The target is a sortase family protein from the unclassified Parcubacteria group.

Target sequence: MAASALAPIVSELPTKIEIPDISLAAVIVNPTTTDIPSLDEKLLKGVVRYPTSAKLGEDGNVVLFGHSSYLPVVKNQAYKTFNGIQKLAMGDVVTVYSSATAYTYRVRSVVEEKADDNTAIPLSVAGKVLTLVTCNSFGQKTDRFVVVADFVESHSVST

Starting minibinder: NNMSREEIIKEVMKALGDHDPELAAEVLKKAEGNPELWKLLAEVVKAFKKKDYYRAEKLLNEILQ

Modelled complex:
């Protein structure tokens, strides 16, 4: 029974993100394919977790994409889901929820990447990392904001 | 169709906010009697059709100052 005495590895799909400092709250969808048109369609429903990125509780990088827009009015509010993440600063709190658990992260860096300098977001990283990326389309290089945050703690949400 | 500059810009912005580039292009046809405005807005609509929304929004902001 020695193998069964090991603590269970926590691996949960994220369902919601909240960043109170910028009044951001959004649902997260978890597509299972990397097909670009399918991913672009999911961006119109909320925040997209990249399918092969880490889940909550796992070592690695939980990678979330969302639209942002400078237009004063949009019909579909999903085009503004990540508005304001560029205003985050080191130490700011980002909370990502599963159905039962709140995972707290603190911002490490905020970077504007120019379209010509876009690099792949690493999926395998040391430790438990969260990366937020503004995205207009998975199939197009555009200027974007990239926020990297480190895991701090998790706790069960009360019912 | 004799829309004012302000009306053309507002209707293009509405169509872009609806993410309807075909409607934006139809509104732009009404601006063909204003070649300077037409050239500026055509670049906005072109960027939007490529889903380059940040570039489209930046170009639009330059038109609006």
């Amino acid at each position: 029974m020695a193998a069964s005495a090991l603590a269970p590895i926590v691996s949960e799909l994220p369902t919601k993100i909240e960043i109170p400092d910028i009044s951001l709250a959004a649902v997260i969808v978890n597509p299972t394919t990397t097909d670009i048109p399918s991913l672009d369609e999911k961006l119109l429903k909320g925040v997209v977790r990249y399918p092969t990125s880490a889940k909550l509780g796992e070592d690695g990088n939980v990678v979330l994409f969302g639209h942002s827009s400078y237009l004063p009015v949009v019909k579909n509010q999903a085009y503004k889901t990540f508005n304001g993440i560029q205003k985050l600063a080191m130490g700011d709190v980002v909370t990502v929820y599963s159905s039962a658990t709140a995972y707290t992260y603190r911002v490490r860096s905020v970077v504007e990447e120019k379209a010509d300098d876009n690099t792949a977001i690493p999926l395998s990283v040391a430790g438990k990392v969260l990366t937020l990326v503004t995205c207009n389309s998975f199939g197009q290089k555009t200027d974007r904001f990239v926020v990297v945050a480190d895991f701090v703690e998790s706790h069960s949400v009360s019912t | 169709n004799n829309m004012s500059r302000e009306e053309i810009i507002k209707e293009v912005m509405k169509a872009l906010g609806d993410h309807d580039p075909e409607l934006a292009a139809e509104v732009l046809k009404k601006a063909e009697g204003n070649p300077e405005l037409w050239k500026l807005l055509a670049e906005v609509v072109k960027a939007f059709k490529k889903k380059d929304y940040y570039r489209a929004e930046k170009l639009l902001n330059e038109i609006l100052q």

Every structure and binding outcome below was predicted by computer, and none was measured.

## Round 1

Taken together, the binder changes Y54K, E57L and L60I appeared to disfavor predicted binding heavily. The comparison was with the reference, the best design so far, which at this point was the starting one.

All three positions lay in the binder's fourth helix. Tyr54 had hydrogen-bonded to the target's Ser68 and Thr134, Glu57 had hydrogen-bonded to target Ser69 and the backbone of Tyr70, and Leu60 had only grazed target Leu71. The variant could not be placed confidently on the target. Losing the tyrosine ring and the glutamate's hydrogen bonds was a plausible cause.

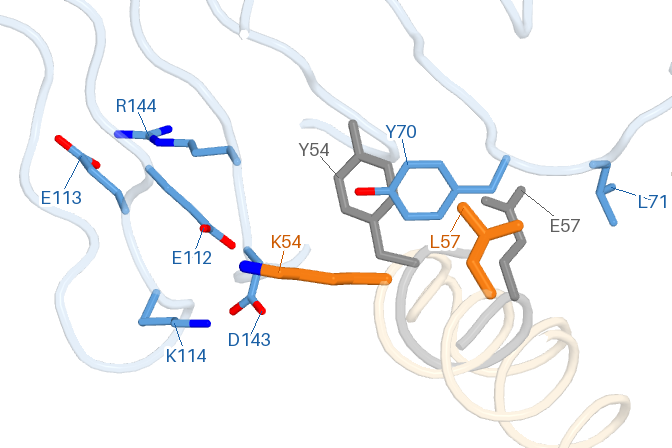
Y54K and E57L laid onto the earlier pose near target Tyr70, Leu71 and Asp143, with old side chains gray, new ones orange and target residues blue. Here and below, any dashes link polar atoms that lie close in one sampled model; the discussion ignores those that don't recur across predictions.

## Round 2

As a variant of the reference, the design with M13Y, D52H and Y53S was a weaker predicted binder. In the binder, Met13 in the first helix had rested on target Pro72, while loop residue Asp52 made only glancing contact. Tyr53, in the fourth helix, had packed against the target's His67, Tyr79 and Asn136. Serine is too small to cover that surface, a possible explanation, though no reliable pose emerged to check it.

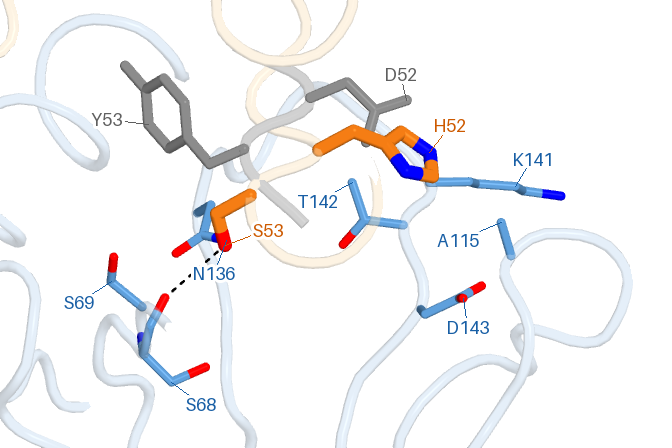
Y53S and D52H, with target Ser68, Asn136 and Thr142.

## Round 3

Had G17D and Y54N been adopted, the target would have been held more weakly, according to the prediction. Binder Gly17, in the first helix, had made a backbone-to-backbone hydrogen bond with target Lys75, a close approach that an added side chain might disturb. Asparagine at position 54 could still form hydrogen bonds but lacked tyrosine's reach and flat face. The variant's placement was uncertain, and either change could have been responsible.

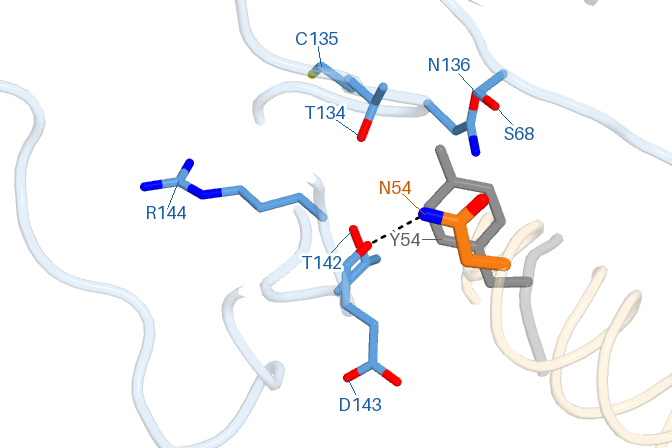
Y54N, with target Ser68, Thr134, Asn136 and Asp143.

## Round 4

In the variant with D18Q and Y53L, the modelled interaction was weakened. Binder Asp18, in the first helix, had hardly reached target Lys75, so Tyr53 had more to lose. Leucine is hydrophobic, but probably a poor substitute for a ring lying against the target's His67 and Tyr79. Without a dependable pose, that remained an inference.

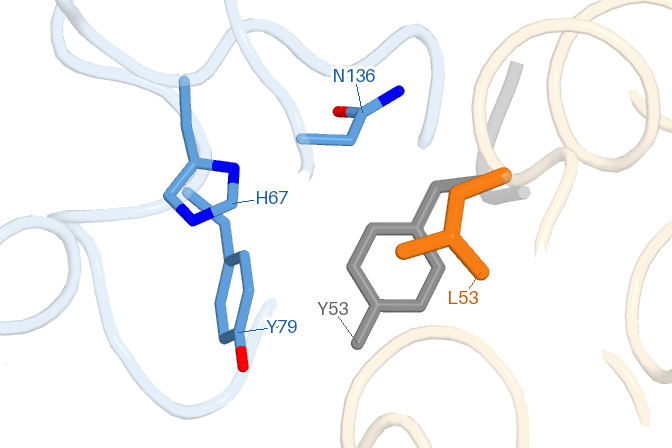
Y53L, with target His67, Tyr79 and Asn136.

## Round 5

As a set, D18E, E36K and N61L appeared to favor predicted binding. Binder Glu18, a carbon longer than aspartate, now packed against target Lys75. In the fourth helix, Leu61 settled onto target Tyr70, which the asparagine had only brushed. Position 36, in the third helix, had no lasting target contact before or after.

Turning marginal contacts into proper packing may have helped, although no single change could be credited. All three were carried into the new reference.

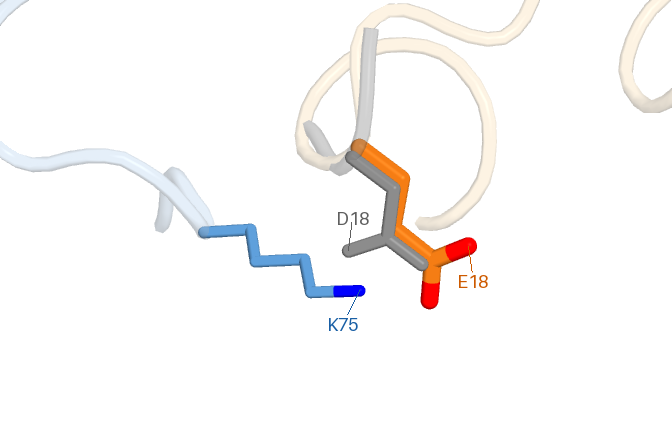
D18E, with target Lys75.

## Round 6

Carrying H19I and E57D, the design was expected to be a far weaker binder than the reference, and its position on the target was unresolved. The binder's loop residue His19 had packed on target Tyr79. Binder Glu57 had lain along target Ser69, Tyr70 and Leu71, hydrogen-bonding to the serine and the tyrosine backbone. Aspartate keeps the charge but may be too short for those bonds, and losing the histidine ring could have added to the cost.

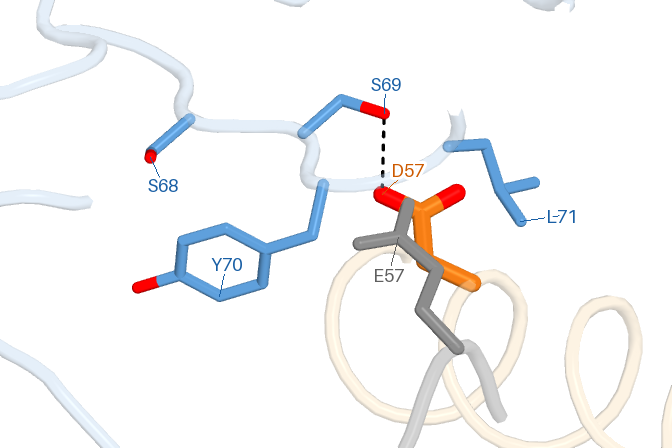
E57D, with target Ser68, Ser69, Tyr70 and Leu71.

## Round 7

With D52P, Y54M and L61V adopted, the predicted hold on the target would have been much weaker. In the current reference, binder Tyr54 hydrogen-bonded to target Tyr70 and packed against it and Asp143, while Leu61 also leaned on Tyr70. Methionine removed the ring, valine shortened the neighboring contact, and proline may have constrained the loop leading into that helix. No convincing complex was found to tell these effects apart.

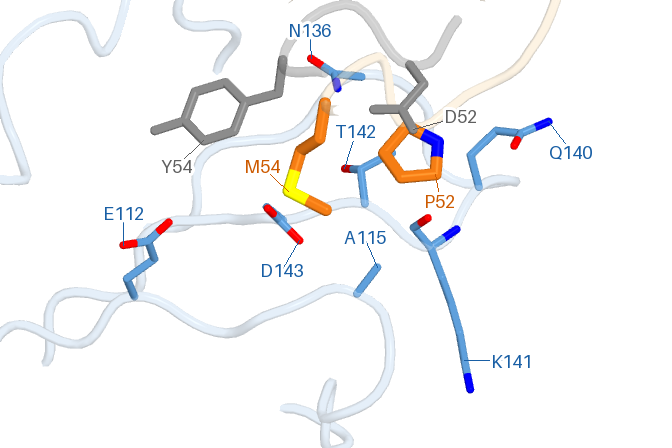
Y54M and D52P laid onto the earlier pose, with target Asn136, Thr142 and Asp143.

## Round 8

In the D52A variant, the computed interaction was essentially preserved. Binder Asp52 had skimmed the target's Asn136 and Thr142, and alanine skimmed Gln140 instead. Elsewhere, binder Glu18 lost its packing on target Lys75. Neither that contact nor the aspartate's charge seemed essential, and the reference stayed as it was.

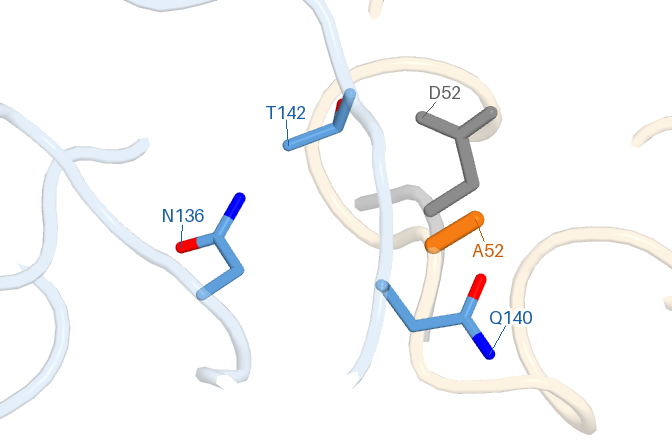
D52A, with target Asn136, Gln140 and Thr142.

## Round 9

Taken on its own, Y54W appeared to favor binding in the model. Binder Trp54 gave up the tyrosine's hydrogen bond to target Tyr70 but kept the packing on Tyr70 and Asp143. It also reached the target's Arg144 and Phe145, and hydrogen-bonded to both the side chain and backbone of Ser68.

Tryptophan combines a broad double ring with a hydrogen-bond donor, which likely suited this partly aromatic, partly polar site. The change joined the reference.

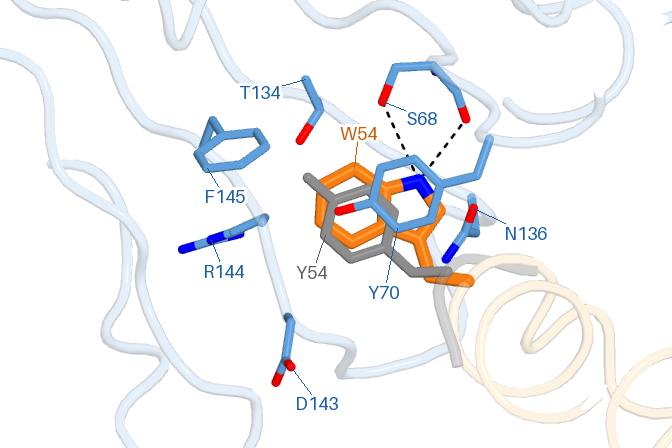
Y54W, with target Ser68, Tyr70, Asp143, Arg144 and Phe145.

## Round 10

The L16Y, E57Q and K58E variant was a much weaker predicted binder, with no trustworthy pose. Binder Lys58, in the fourth helix, had packed on target Tyr70 and formed a salt bridge with Asp143, so glutamate would put like charges together. Glutamine at position 57 kept the length but changed the charge and hydrogen-bonding pattern. Tyrosine added bulk in the first helix, where Leu16 had just touched target Leu71. Any of these could have contributed.

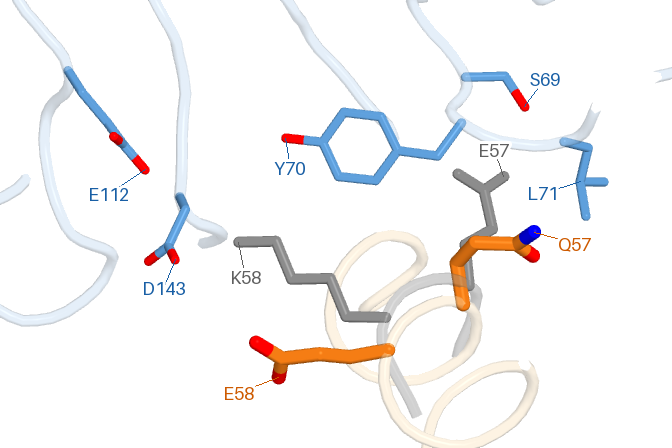
E57Q and K58E laid onto the earlier pose, with target Ser69, Tyr70, Leu71 and Asp143.

## Round 11

Had G17F, H19E and K58F been adopted, the target was predicted to be held far more weakly. The changes put a bulky ring where binder Gly17 met the backbone of target Lys75, took the histidine off target Tyr79, and removed the charge that paired with target Asp143. With separate parts of the interface altered and no settled pose, the loss could not be assigned to one change.

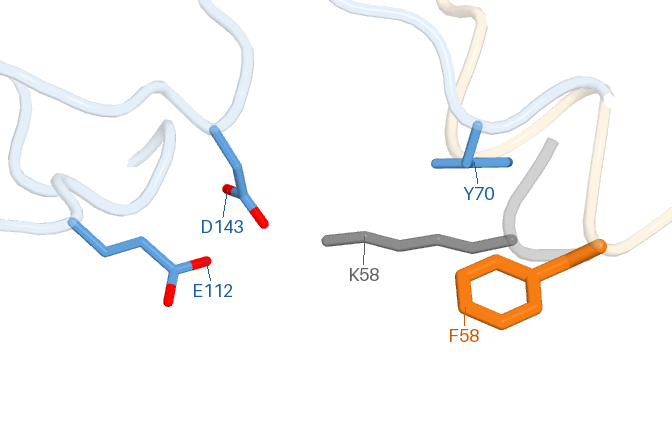
K58F, with target Tyr70, Glu112 and Asp143.

## Round 12

In the L40E variant, the predicted interaction was weakened. Neither residue at this position in the binder's third helix made steady contact with the target, so contacts did not explain the result. One possibility was that a charge in place of leucine upset the binder's own helix packing.

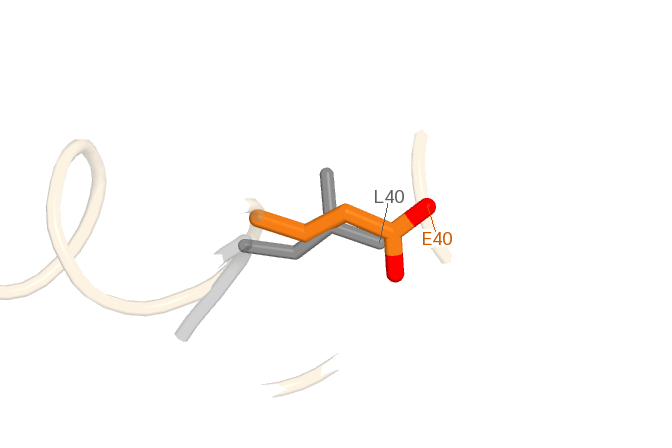
L40E, with no target residue close enough to be drawn.

## Round 13

In combination, L16V, W54F and K58L appeared to disfavor modelled binding strongly, and the binder could not be reliably positioned. Phenylalanine is aromatic, but smaller than binder Trp54 and unable to hydrogen-bond to target Ser68. Leucine could not replace the salt bridge from binder Lys58 to target Asp143. These seemed likelier causes than the trimming of binder Leu16, which had little target contact, but none was tested alone.

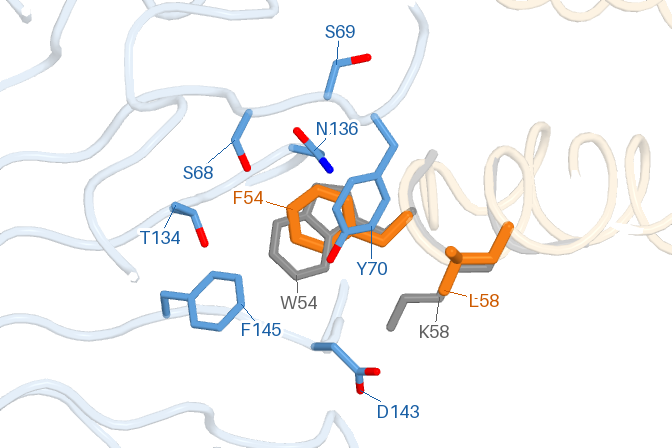
W54F and K58L, with target Ser68, Tyr70, Asp143 and Phe145.

## Round 14

As a variant of the reference, the design with M13I, L60I and I63V was a stronger predicted binder. Binder Ile13 packed on target Pro72, as methionine had. Ile60 lost leucine's faint touch on target Leu71, and position 63, also in the fourth helix, stayed clear of the target. The contacts offered no explanation, though packing within the binder might have shifted.

All three changes were kept. The presence of L60I here also suggested that it had not been the main problem in round 1.

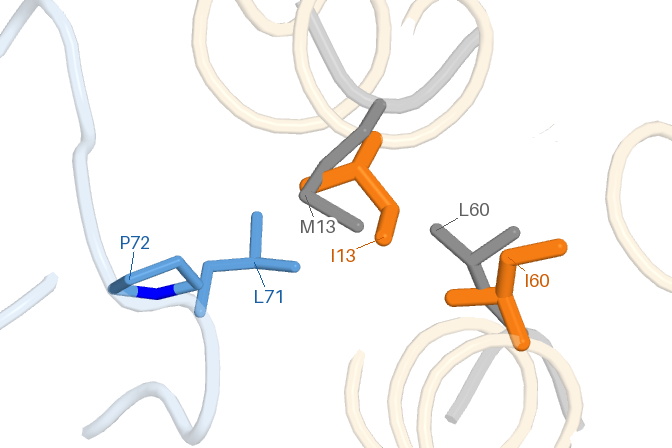
M13I and L60I, with target Leu71 and Pro72.

## Round 15

With Y53I adopted, the expected grip on the target would have been far weaker. This time position 53 changed alone, so the loss belonged to it. Binder Tyr53 had spanned the target's His67, Tyr79 and Asn136, whereas the isoleucine variant had no credible pose. A short, branched side chain probably could not stand in for the ring, in keeping with the serine and leucine variants.

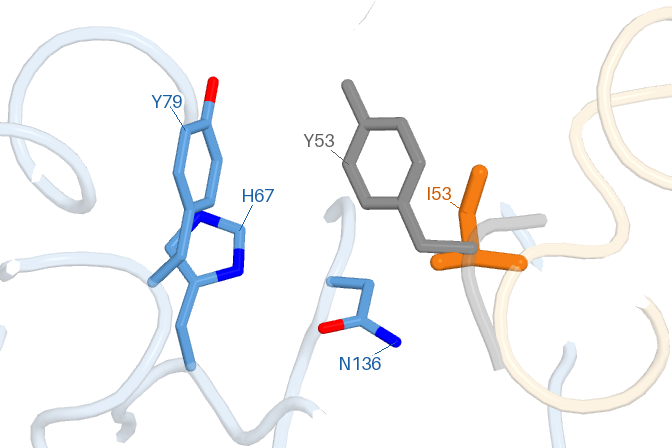
Y53I, with target His67, Tyr79 and Asn136.

## Round 16

In the variant with G17Y, H19D and K51H, the computed interaction was greatly weakened, and the docking was uncertain. Binder Lys51, in the loop before the fourth helix, had formed a salt bridge with target Asp40 and packed on Ser137. Histidine, shorter and mostly neutral, was unlikely to reproduce that. The binder's Gly17 and His19 were also replaced again, possibly disturbing their fit against target Lys75 and Tyr79.

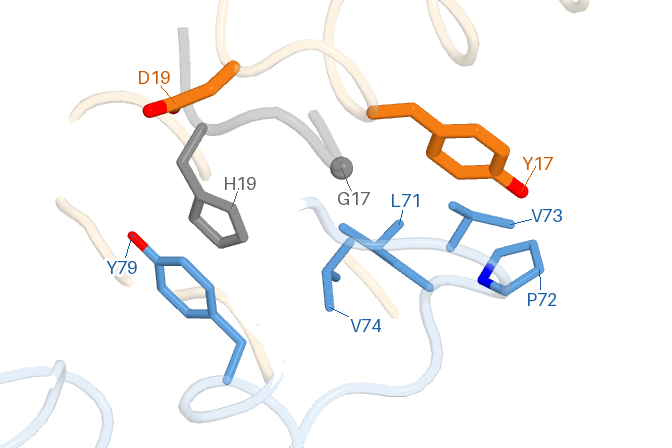
G17Y and H19D, with target Pro72, Val73, Val74 and Tyr79.

## Round 17

Taken together, K51E and L61F appeared to disfavor predicted binding sharply. Glutamate would face target Asp40 with a like charge where binder Lys51 had made a salt bridge. Phenylalanine might also have been too bulky for Leu61's place on target Tyr70. Charge repulsion was an appealing explanation, but there was no firm pose to confirm it.

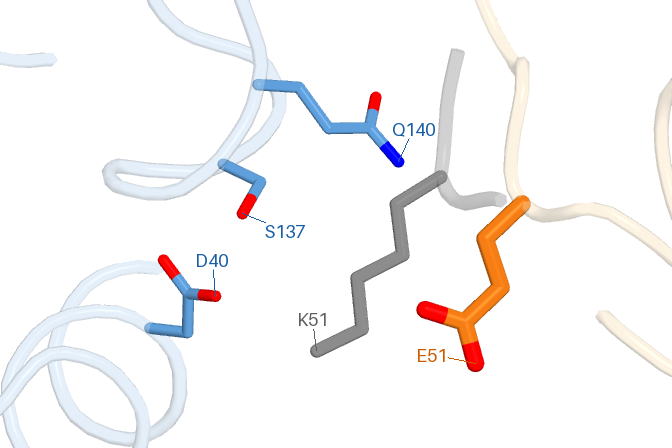
K51E, with target Asp40, Ser137 and Gln140.

## Round 18

With K50A and L64A, the design was modelled as a stronger binder than the reference. Position 50, in the binder's third helix, hydrogen-bonded to target Gln140 through its backbone, so alanine kept that bond. Position 64, near the chain's end, had no steady target contact in either form. Meanwhile, binder Trp54 traded its hydrogen bond to the side chain of target Ser68 for packing on that residue. These small shifts did not clearly account for the gain. Both changes entered the reference.

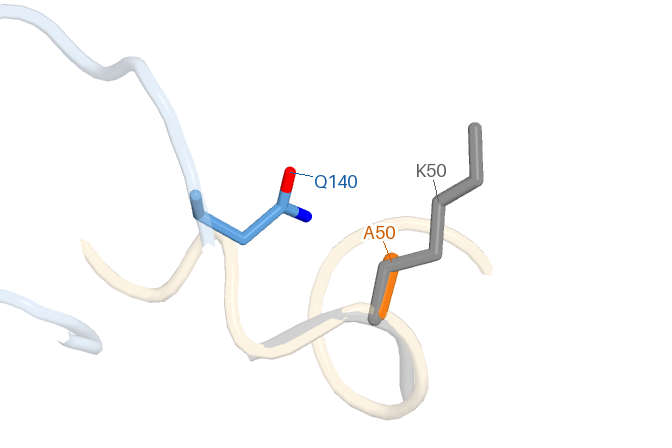
K50A, with target Gln140.

## Round 19

Had Y53I been adopted in this updated reference, the target would have been held more weakly, by prediction. Binder Ile53 still packed on target Asn136, but lost the backbone hydrogen bond to it and the packing on His67 and Tyr79. Binder Lys51 also lost its salt bridge with target Asp40 and gained packing on Gln140. The ring seemed to support neighboring contacts as well as its own, and tyrosine was retained.

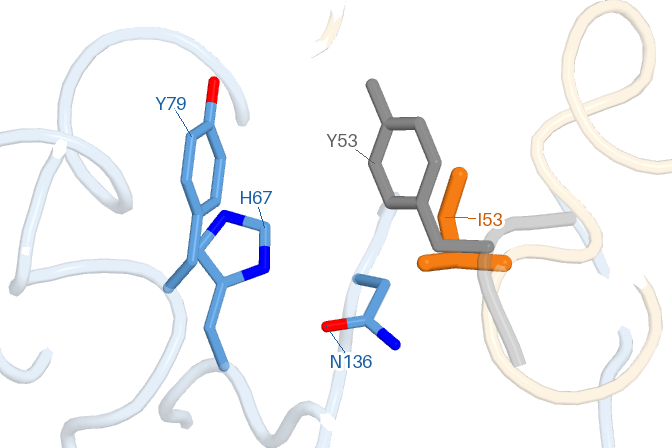
Y53I, with target His67, Tyr79 and Asn136.

## What the target wants

The best design came from round 18 and carried M13I, D18E, E36K, K50A, Y54W, L60I, N61L, I63V and L64A. It had a confidently modelled interface and far better predicted binding than the start.

Final sequence: NNMSREEIIKEVIKALGEHDPELAAEVLKKAEGNPKLWKLLAEVVKAFKAKDYWRAEKLILEVAQ

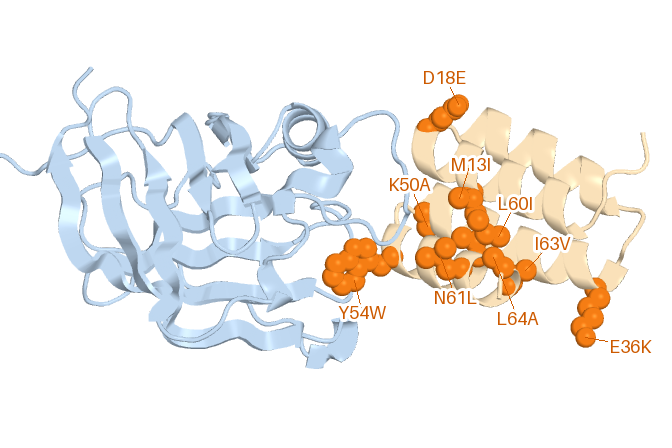
The final complex, with the target pale blue, the binder pale orange and side chains that differ from the start as orange spheres.

The predictions favor an interface centered on the binder's fourth helix, with the clearest evidence for two aromatic residues. Tyrosine at position 53 covers the target's His67, Tyr79 and Asn136. Tryptophan at 54 bonds to the backbone of target Ser68 and packs against Tyr70, Thr134 and the stretch from Asp143 to Phe145.

Support for the remaining positions comes from contacts and grouped changes. Further along the helix, the models favor glutamate at 57 for hydrogen bonds to target Ser69 and the Tyr70 backbone, with lysine at 58 and leucine at 61 resting on Tyr70. Around the edges, they favor the binder's Lys51 opposite target Asp40, Gly17 and Glu18 against target Lys75, and His19 on target Tyr79. Alanine suffices at position 50, where the backbone makes the contact.

The predictions argue against small or aliphatic residues at binder positions 53 and 54. More tentatively, they discourage shortening or neutralizing Glu57, adding a side chain at 17, and placing acids at 51 or 58 near the target's aspartates. They also favor keeping binder Leu40 over glutamate, even though it makes no steady contact with the target.